A histidine in a glycine-rich loop sits at the middle of this site, where the heavy and light chains of an antibody Fv meet around it. The target is a DUF1858 domain-containing protein from a Nitrospirota bacterium. All structures here are models, and every effect on binding is an estimate that no experiment has checked.

Target sequence: MLKKMKKEDINPDTKISALLQEHPELMDFFLSLGLCGCEYGHDPSLGWPLWRAAKEKNLQVKELIEEIKKRLP

Starting Fv: VH: EVQLQQSGAEIVRSGASVKLSCAASGFDVKGAYIHWVKQRPEQGLEWIGWIMALLGQSAYAPKFQGKATMTADTSSNTAYLQLSRLTSEDTAVYFCNGVEYDEDDTEKNYWGQGTTLTVSS VL: DVLMTQTPLSLPVSLGDQASISCRSSQSLANPKYGLPLEWYLQKPGQSPKLLIYKISERHSGVPDRFSGSGSGTDFTLKISRVEAEDLGVYYCFQVAHFPLTFGGGTKLEIK

Here is the predicted structure of the unmutated complex.
Amino acid sequence: MLKKMKKEDINPDTKISALLQEHPELMDFFLSLGLCGCEYGHDPSLGWPLWRAAKEKNLQVKELIEEIKKRLP
Amino acid sequence: EVQLQQSGAEIVRSGASVKLSCAASGFDVKGAYIHWVKQRPEQGLEWIGWIMALLGQSAYAPKFQGKATMTADTSSNTAYLQLSRLTSEDTAVYFCNGVEYDEDDTEKNYWGQGTTLTVSS
Amino acid sequence: DVLMTQTPLSLPVSLGDQASISCRSSQSLANPKYGLPLEWYLQKPGQSPKLLIYKISERHSGVPDRFSGSGSGTDFTLKISRVEAEDLGVYYCFQVAHFPLTFGGGTKLEIK
């Protein structure tokens, strides 16, 4: 299967797990936000869309997406 | 239908190593937390650790550091537990346990049937 | 390591009885980062464990409403309102608040 997620396809409904599958280099960024803390093997945030991640961290989803895009080639 | 199919019973000599498998169907191992749990005969459950292949992360209970090595092969959708320098204390049933979440934080929790390991002298 | 102490170790019942199983942790399981960090499992003879309750009180899919979980801090309880034959086995609590993750020692629910 060809990869289908491009930088411009990233939107508020994009899941964190889908992003990390395509772009594992984003892991440190999400950890810095307190997301995807896998220490206990029971962290549900990997299943969250970006809008929910933004909401839970008191961020604007547009700004979160911009920060993600800055970290991608 | 979701399944975790574990490899068959093993009889292995003391001092050797063994690699147990846990093949998943109906979900992707890569995106799930795969836990391993030990149960000695007539005893309770002991947590060994977890592996999450998507993140390249794993964690081991201190008791199993140096004893257990967890890996995953995403192309075959299979998780593995390797146990080294086997002793009689390693005789047990070993379970794999898959955990994933829906976007509403509902936990999905799956168990393999267990693999019986017998360590002979 | 967090010690999870279950009482009683054995709980003999008649079918139709109410049953109550206690789980006490050696440290508070309150963790603002991860929410509700206590699960209950049932292991029937010859079977793998099965999740009954997660997040202290949330029933897993397919679990009958006669099972309920409650508690906070260090004290947690699993209740069965009317015990049925399919409920017999060993119950384990499991904490996911502190590393390493730990199970309780088990409570065997068995016929009087």

Binder residues carry H: for the heavy chain or L: for the light, and are numbered sequentially along each chain rather than by an antibody scheme. Unprefixed residues belong to the target, so its histidine is simply H42. The loop runs through C36, G37, C38, E39, Y40, G41, H42 and D43, with P44, L46, W48 and R52 beyond it and a helix bearing S17, L20 and Q21 to one side. Each mutant is made from, and compared with, the template, meaning the best design so far.

The first mutant is H:K30→S, in CDR-H1, where the lysine only grazes Q21. Predicted binding is essentially unchanged, and the template stays. The serine makes no lasting contact, which suggests that the long, charged side chain contributes little at this edge.

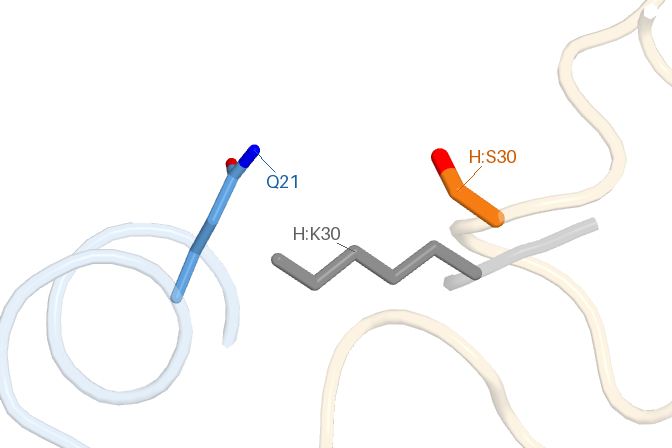
H:K30→S beside Q21, with the old side chain gray, the new one orange and target residues blue. These views use one predicted model apiece and draw its polar contacts as dashes; a bond that most other predictions lack is treated as absent in the text.

H:Y101→G + H:E103→D alters CDR-H3. The tyrosine lies against H42, D43 and P44 and hydrogen-bonds to the H42 backbone, while the glutamate's backbone bonds to R52. This mutant is predicted to bind more weakly and is dropped. Its pose is too uncertain to read contacts from. Losing a broad aromatic surface and loosening the loop with glycine is a plausible cause, though the aspartate may share the blame.

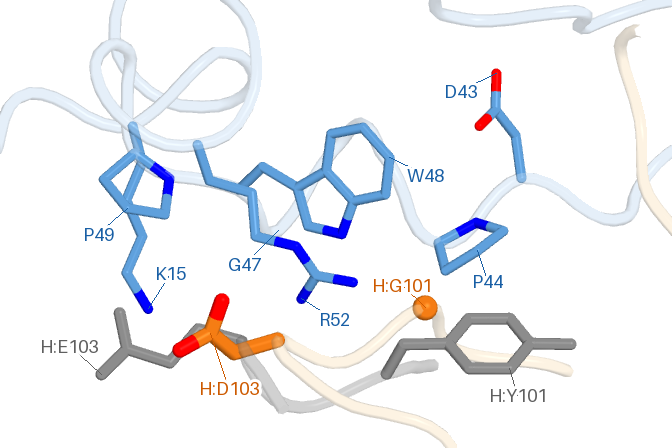
H:Y101→G + H:E103→D, with target residues including D43, P44, W48 and R52.

In CDR-H2, H:L54→R replaces a leucine resting on S17 and Q21. Predicted binding holds level, so the leucine remains. The arginine still leans on Q21, and neighboring H:L55 picks up L20. Arginine's aliphatic stem can probably stand in for leucine against this partly polar helix face.

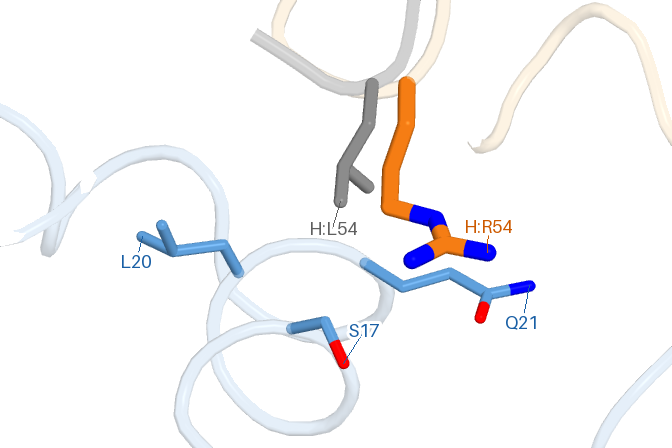
H:L54→R near S17, L20 and Q21.

H:D105→G + L:E39→D changes an acid on each chain. H:D105 forms a salt bridge with R52, hydrogen-bonds to W48 and sits against P44; L:E39 hydrogen-bonds to H42. The pair is predicted to destabilize the complex and is not kept. No reliable pose emerges. Glycine cannot supply the carboxylate that suits R52 and W48, and the shorter light-chain acid may not reach H42, but the two effects cannot be separated.

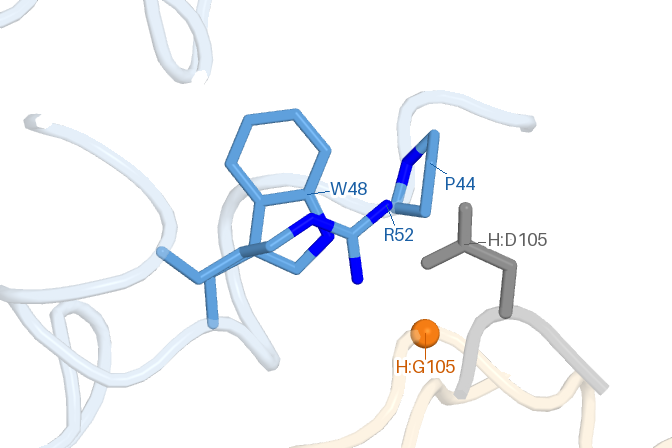
H:D105→G with P44, W48 and R52.

H:V99→Q + H:E107→N involves two CDR-H3 neighbors of H42: the valine packs against it and the glutamate just brushes it. Predicted binding is weaker, and the template stands. The model does not settle on a trustworthy pose. A longer, polar glutamine may fit poorly in the valine's place, or the lost negative charge may matter.

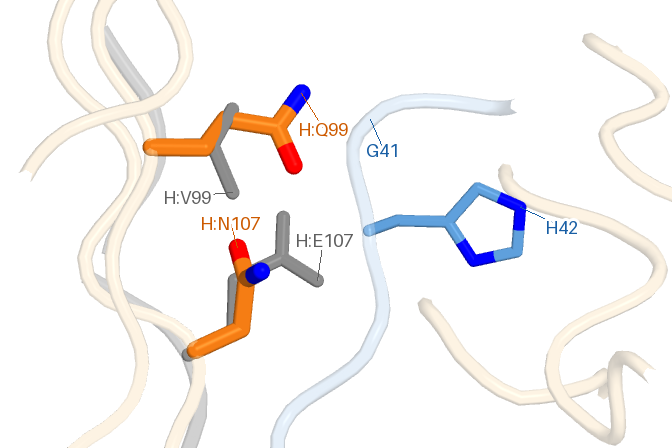
H:V99→Q + H:E107→N near G41 and H42.

In H:Y33→G + L:F94→S, two aromatic rings come out. The CDR-H1 tyrosine covers C38, G41 and L46 and bonds to the D43 backbone, while the CDR-L3 phenylalanine only skims H42. The mutant is predicted to bind about as tightly as the template and does not replace it. Neither new residue holds a contact, and the bond from L:E39 to H42 disappears too. The contacts do not explain this tolerance, a reminder that a well-connected residue can be dispensable in a model.

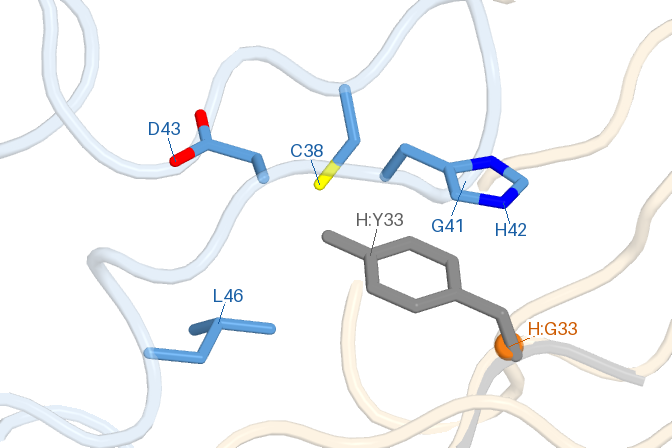
H:Y33→G with C38, G41, H42, D43 and L46.

H:G31→L + L:V96→I adds hydrophobic bulk on both chains. The CDR-H1 glycine has no regular partner, and the CDR-L3 valine packs against H42. Predicted binding is much stronger, and this mutant becomes the template. The leucine reaches Q21 and the isoleucine stays on H42, although L:E39 loses its bond to that histidine. The added carbon may fill space beside the helix, around H42, or both, so neither substitution can take sole credit.

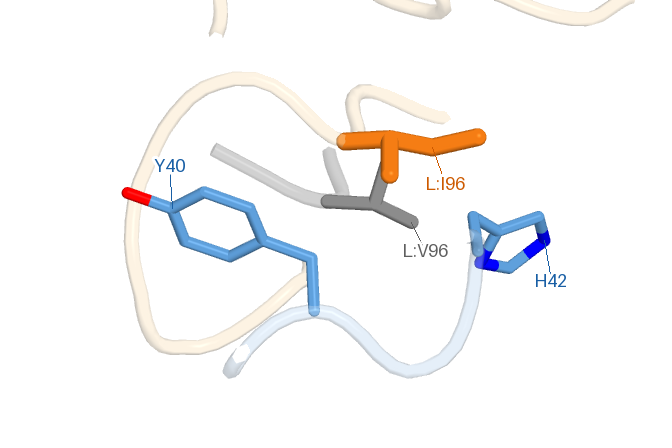
L:V96→I beside Y40 and H42.

L:F94→Y + L:I96→L revisits CDR-L3, where the phenylalanine is at the fringe of H42 and the isoleucine presses on it. There is no appreciable change in predicted binding, and neither substitution is retained. Both new residues meet H42 as the old ones did, and the L:A97 backbone gains a hydrogen bond to Y40. Position L:96 seems to accept either shape of this aliphatic side chain.

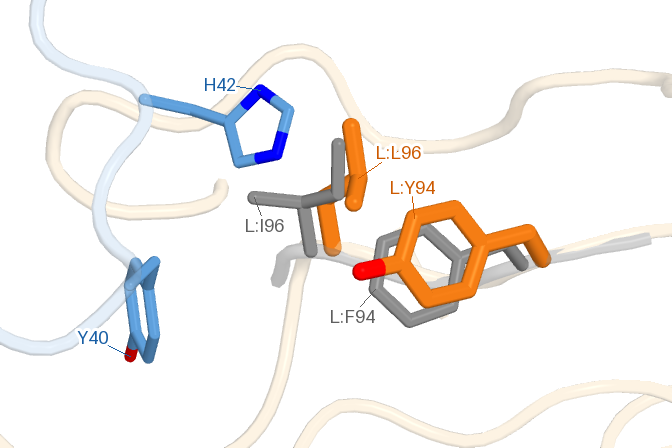
L:F94→Y + L:I96→L near Y40 and H42.

H:Y33→F + H:L54→I removes a hydroxyl and moves a branch point. In this template the tyrosine contacts G41, D43 and L46, and the leucine contacts L20 and Q21. Together the substitutions are predicted to diminish binding, and they are set aside. The phenylalanine keeps the tyrosine's partners and adds H42; the isoleucine keeps only L20, and H:D28 now bonds to Q21. Isoleucine may fit the helix less well than leucine or arginine, which both reach Q21. The hydroxyl is a less obvious explanation, since an earlier mutant tolerated losing the entire side chain.

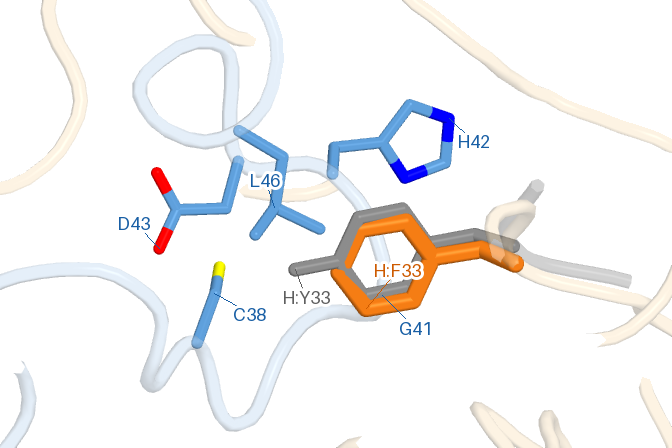
H:Y33→F with C38, G41, H42, D43 and L46.

H:M52→I changes a CDR-H2 methionine that rests on L46. The mutant is predicted to bind more tightly and is adopted as the template. The isoleucine hardly reaches L46, but across the interface L:Y34 gains a hydrogen bond to D43 and the L:A97 backbone gains one to Y40. The benefit therefore looks indirect: a shorter, stiffer side chain may let the Fv seat differently on the loop.

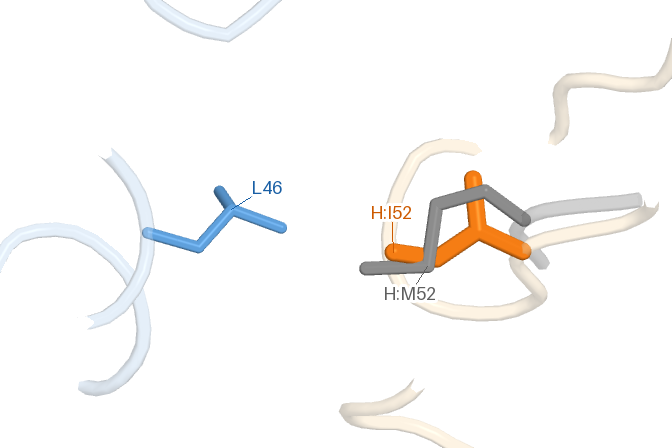
H:M52→I next to L46.

Also in CDR-H2 is H:A53→S + H:Q57→R. The alanine makes no sustained contact, and the glutamine lies just within reach of M27, L31 and C36. The pair is predicted to boost binding, and both substitutions carry forward. The serine stays clear of the target, while the arginine lies along G37 and hydrogen-bonds to the backbone of C36 and C38. Meanwhile L:Y34 moves from D43 to Y40, and L:K33 loses a bond to the G37 backbone. Arginine's reach and multiple donors suit exposed carbonyls, making it the likelier contributor, though it is not tested apart from the serine.

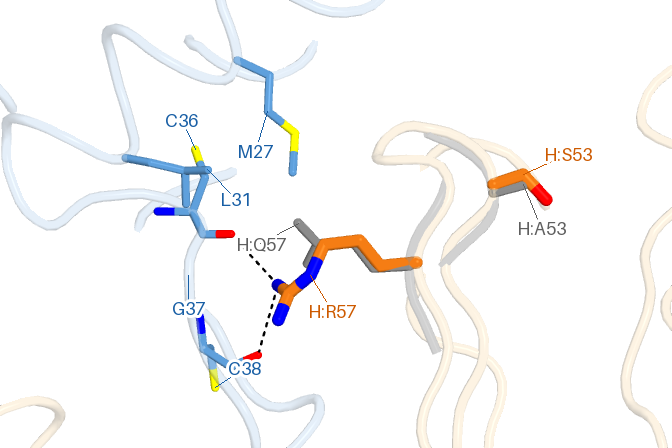
H:A53→S + H:Q57→R, with M27, L31, C36, G37 and C38.

H:D28→E + H:E107→M alters two acids with only glancing contacts, to Q21 and H42 respectively. Predicted binding is far weaker, so the template is retained. The new side chains remain just as peripheral. Elsewhere H:R57 loses its bond to C36 and L:L36 comes away from H42 and P44, while H:Y101 and L:E39 gain hydrogen bonds to H42. Such scattered changes suggest a shift in how the whole Fv sits.

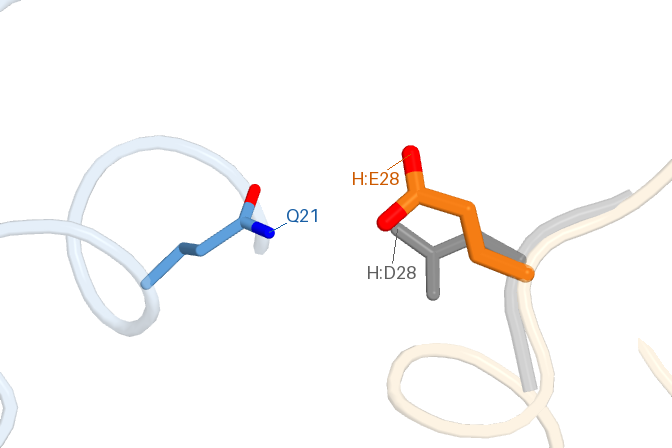
H:D28→E beside Q21.

L:K33→S shortens a CDR-L1 lysine that by now has no consistent target partner. The substitution is predicted to be neutral and is not taken up. The serine also stays out of contact, and L:Y34 slips off Y40. Neither the lysine's charge nor that packing appears essential here.

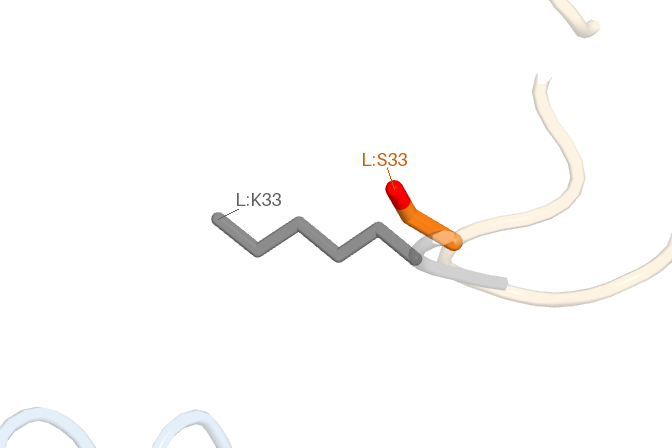
L:K33→S, with no target residue near enough to be drawn.

H:E107→M + L:P32→S combines a change at the glutamate bordering H42 with one at a CDR-L1 proline that stays off the target. This mutant is predicted to destabilize the complex severely and is discarded. The methionine only brushes H42, and the serine finds no partner. H:R57 loses its bonds to C36 and C38, and L:L36 leaves H42, although L:E39 bonds to it again. The resemblance to the previous methionine mutant points toward H:107.

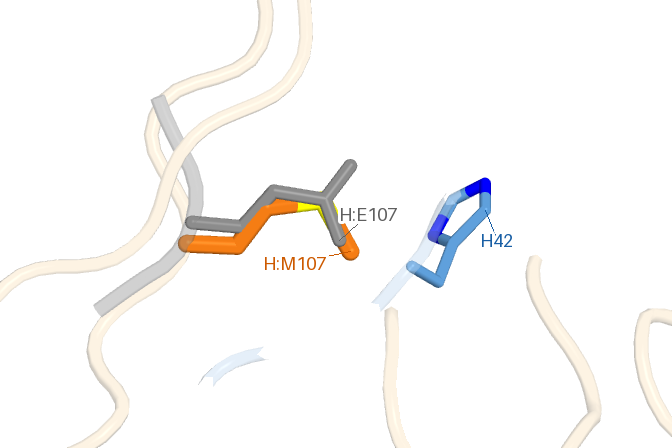
H:E107→M near H42, as modeled alongside L:P32→S.

H:E107→M alone isolates the glutamate and its light touch on H42. It is predicted to bind much more weakly, and the glutamate stays. Methionine makes the same slight contact and H:Y101 gains a bond to H42, but H:R57 again lets go of C36 and C38, and L:L36 of H42. This substitution is thus enough to account for the large losses in both double mutants containing it. The direct contact does not explain why. The carboxylate may organize CDR-H3 or provide a favorable charge near the histidine, which would also fit the weaker prediction for the asparagine mutant.

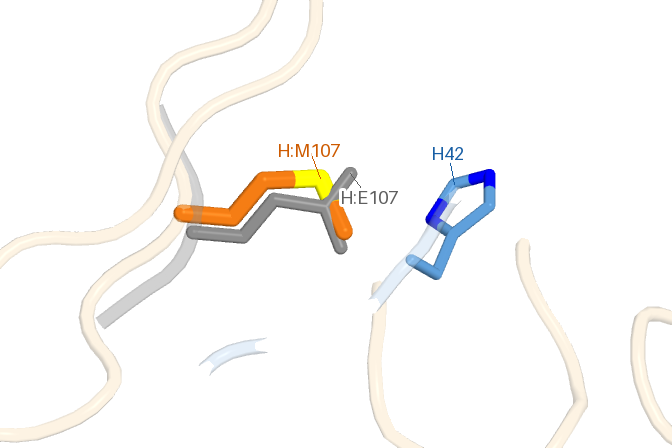
The single substitution H:E107→M beside H42.

In H:I52→V + L:L101→D, the isoleucine is at the margin of L46 and the CDR-L3 leucine packs against Y40. The pair is predicted to diminish binding sharply and is rejected. The valine remains marginal, the aspartate trades Y40 packing for a hydrogen bond to H42, and H:R57 loses its bond to C38. Placing a charge where leucine covered an aromatic ring probably costs more than the new bond returns, though the valine may contribute.

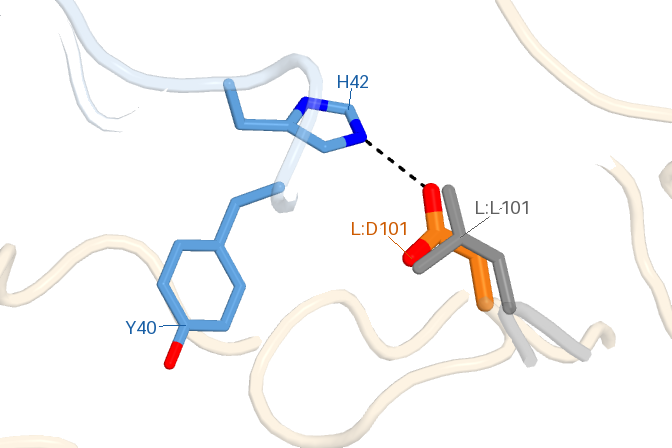
L:L101→D with Y40 and H42.

H:Y101→R + L:I96→T makes two neighbors of H42 more polar. The tyrosine spans H42, D43 and P44, and the isoleucine sits against H42. Predicted binding is considerably weaker, leaving the template in place. The arginine keeps H42 and P44 but not D43, and the threonine still touches H42. Although H:Y33 gains contact with H42, H:V99 loses it, H:D105 leaves P44 and H:R57 releases C38. Either substitution could disturb the largely nonpolar enclosure around the histidine.

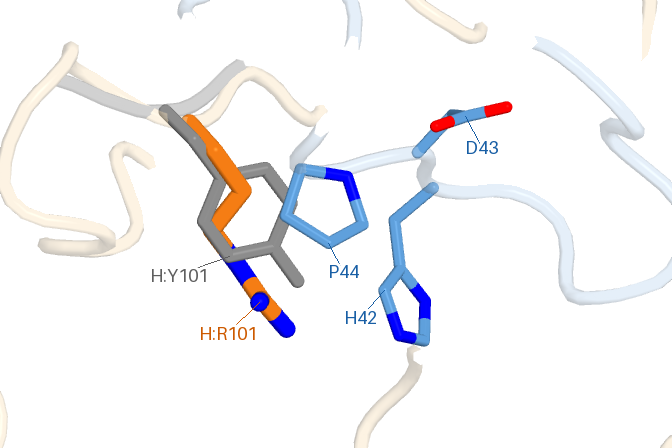
H:Y101→R with H42, D43 and P44.

The best design overall carries H:G31→L + H:M52→I + H:A53→S + H:Q57→R + L:V96→I. It is predicted to bind much more tightly than the starting Fv, and its interface is modeled with confidence.

Final Fv: VH: EVQLQQSGAEIVRSGASVKLSCAASGFDVKLAYIHWVKQRPEQGLEWIGWIISLLGRSAYAPKFQGKATMTADTSSNTAYLQLSRLTSEDTAVYFCNGVEYDEDDTEKNYWGQGTTLTVSS VL: DVLMTQTPLSLPVSLGDQASISCRSSQSLANPKYGLPLEWYLQKPGQSPKLLIYKISERHSGVPDRFSGSGSGTDFTLKISRVEAEDLGVYYCFQIAHFPLTFGGGTKLEIK

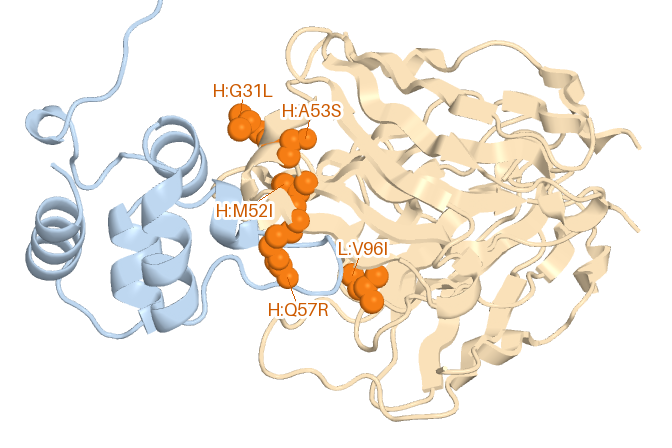
The whole final complex, with the target pale blue, the binder pale orange and side chains that differ from the start as orange spheres.

The predictions favor a binder that surrounds H42 with aliphatic and aromatic side chains: H:V99, H:Y101, L:L36 and isoleucine or leucine at L:96. Beside it, Y40 is covered by H:W50, L:Y34 and the nonpolar L:L101. The loop's exposed backbone takes hydrogen bonds, from H:H35 at G41, H:W50 at E39, L:Y34 at G37 and C38, and the long donor H:R57 at C36 and C38. Some of these binder residues are never varied, so their roles rest on the modeled contacts alone.

On the flanks, the models favor an acid at H:105 facing R52 and W48, leucines at H:54 and H:55 against the helices, and isoleucine over methionine at H:52. Leucine at H:31 belongs to the largest predicted gain, though it is not a steady contact in the final model. H:30 and L:33 both tolerate serine.

The clearest thing to avoid is replacing H:E107 with methionine, however slight its contact looks. The predictions also disfavor, on the evidence of paired substitutions, stripping H:Y101 or H:D105 and putting polar or charged residues into the packing around Y40 and H42. Extra hydrogen bonds to H42 appear in several of the mutants predicted to bind worst, so the models give no reason to pursue them at the expense of that packing.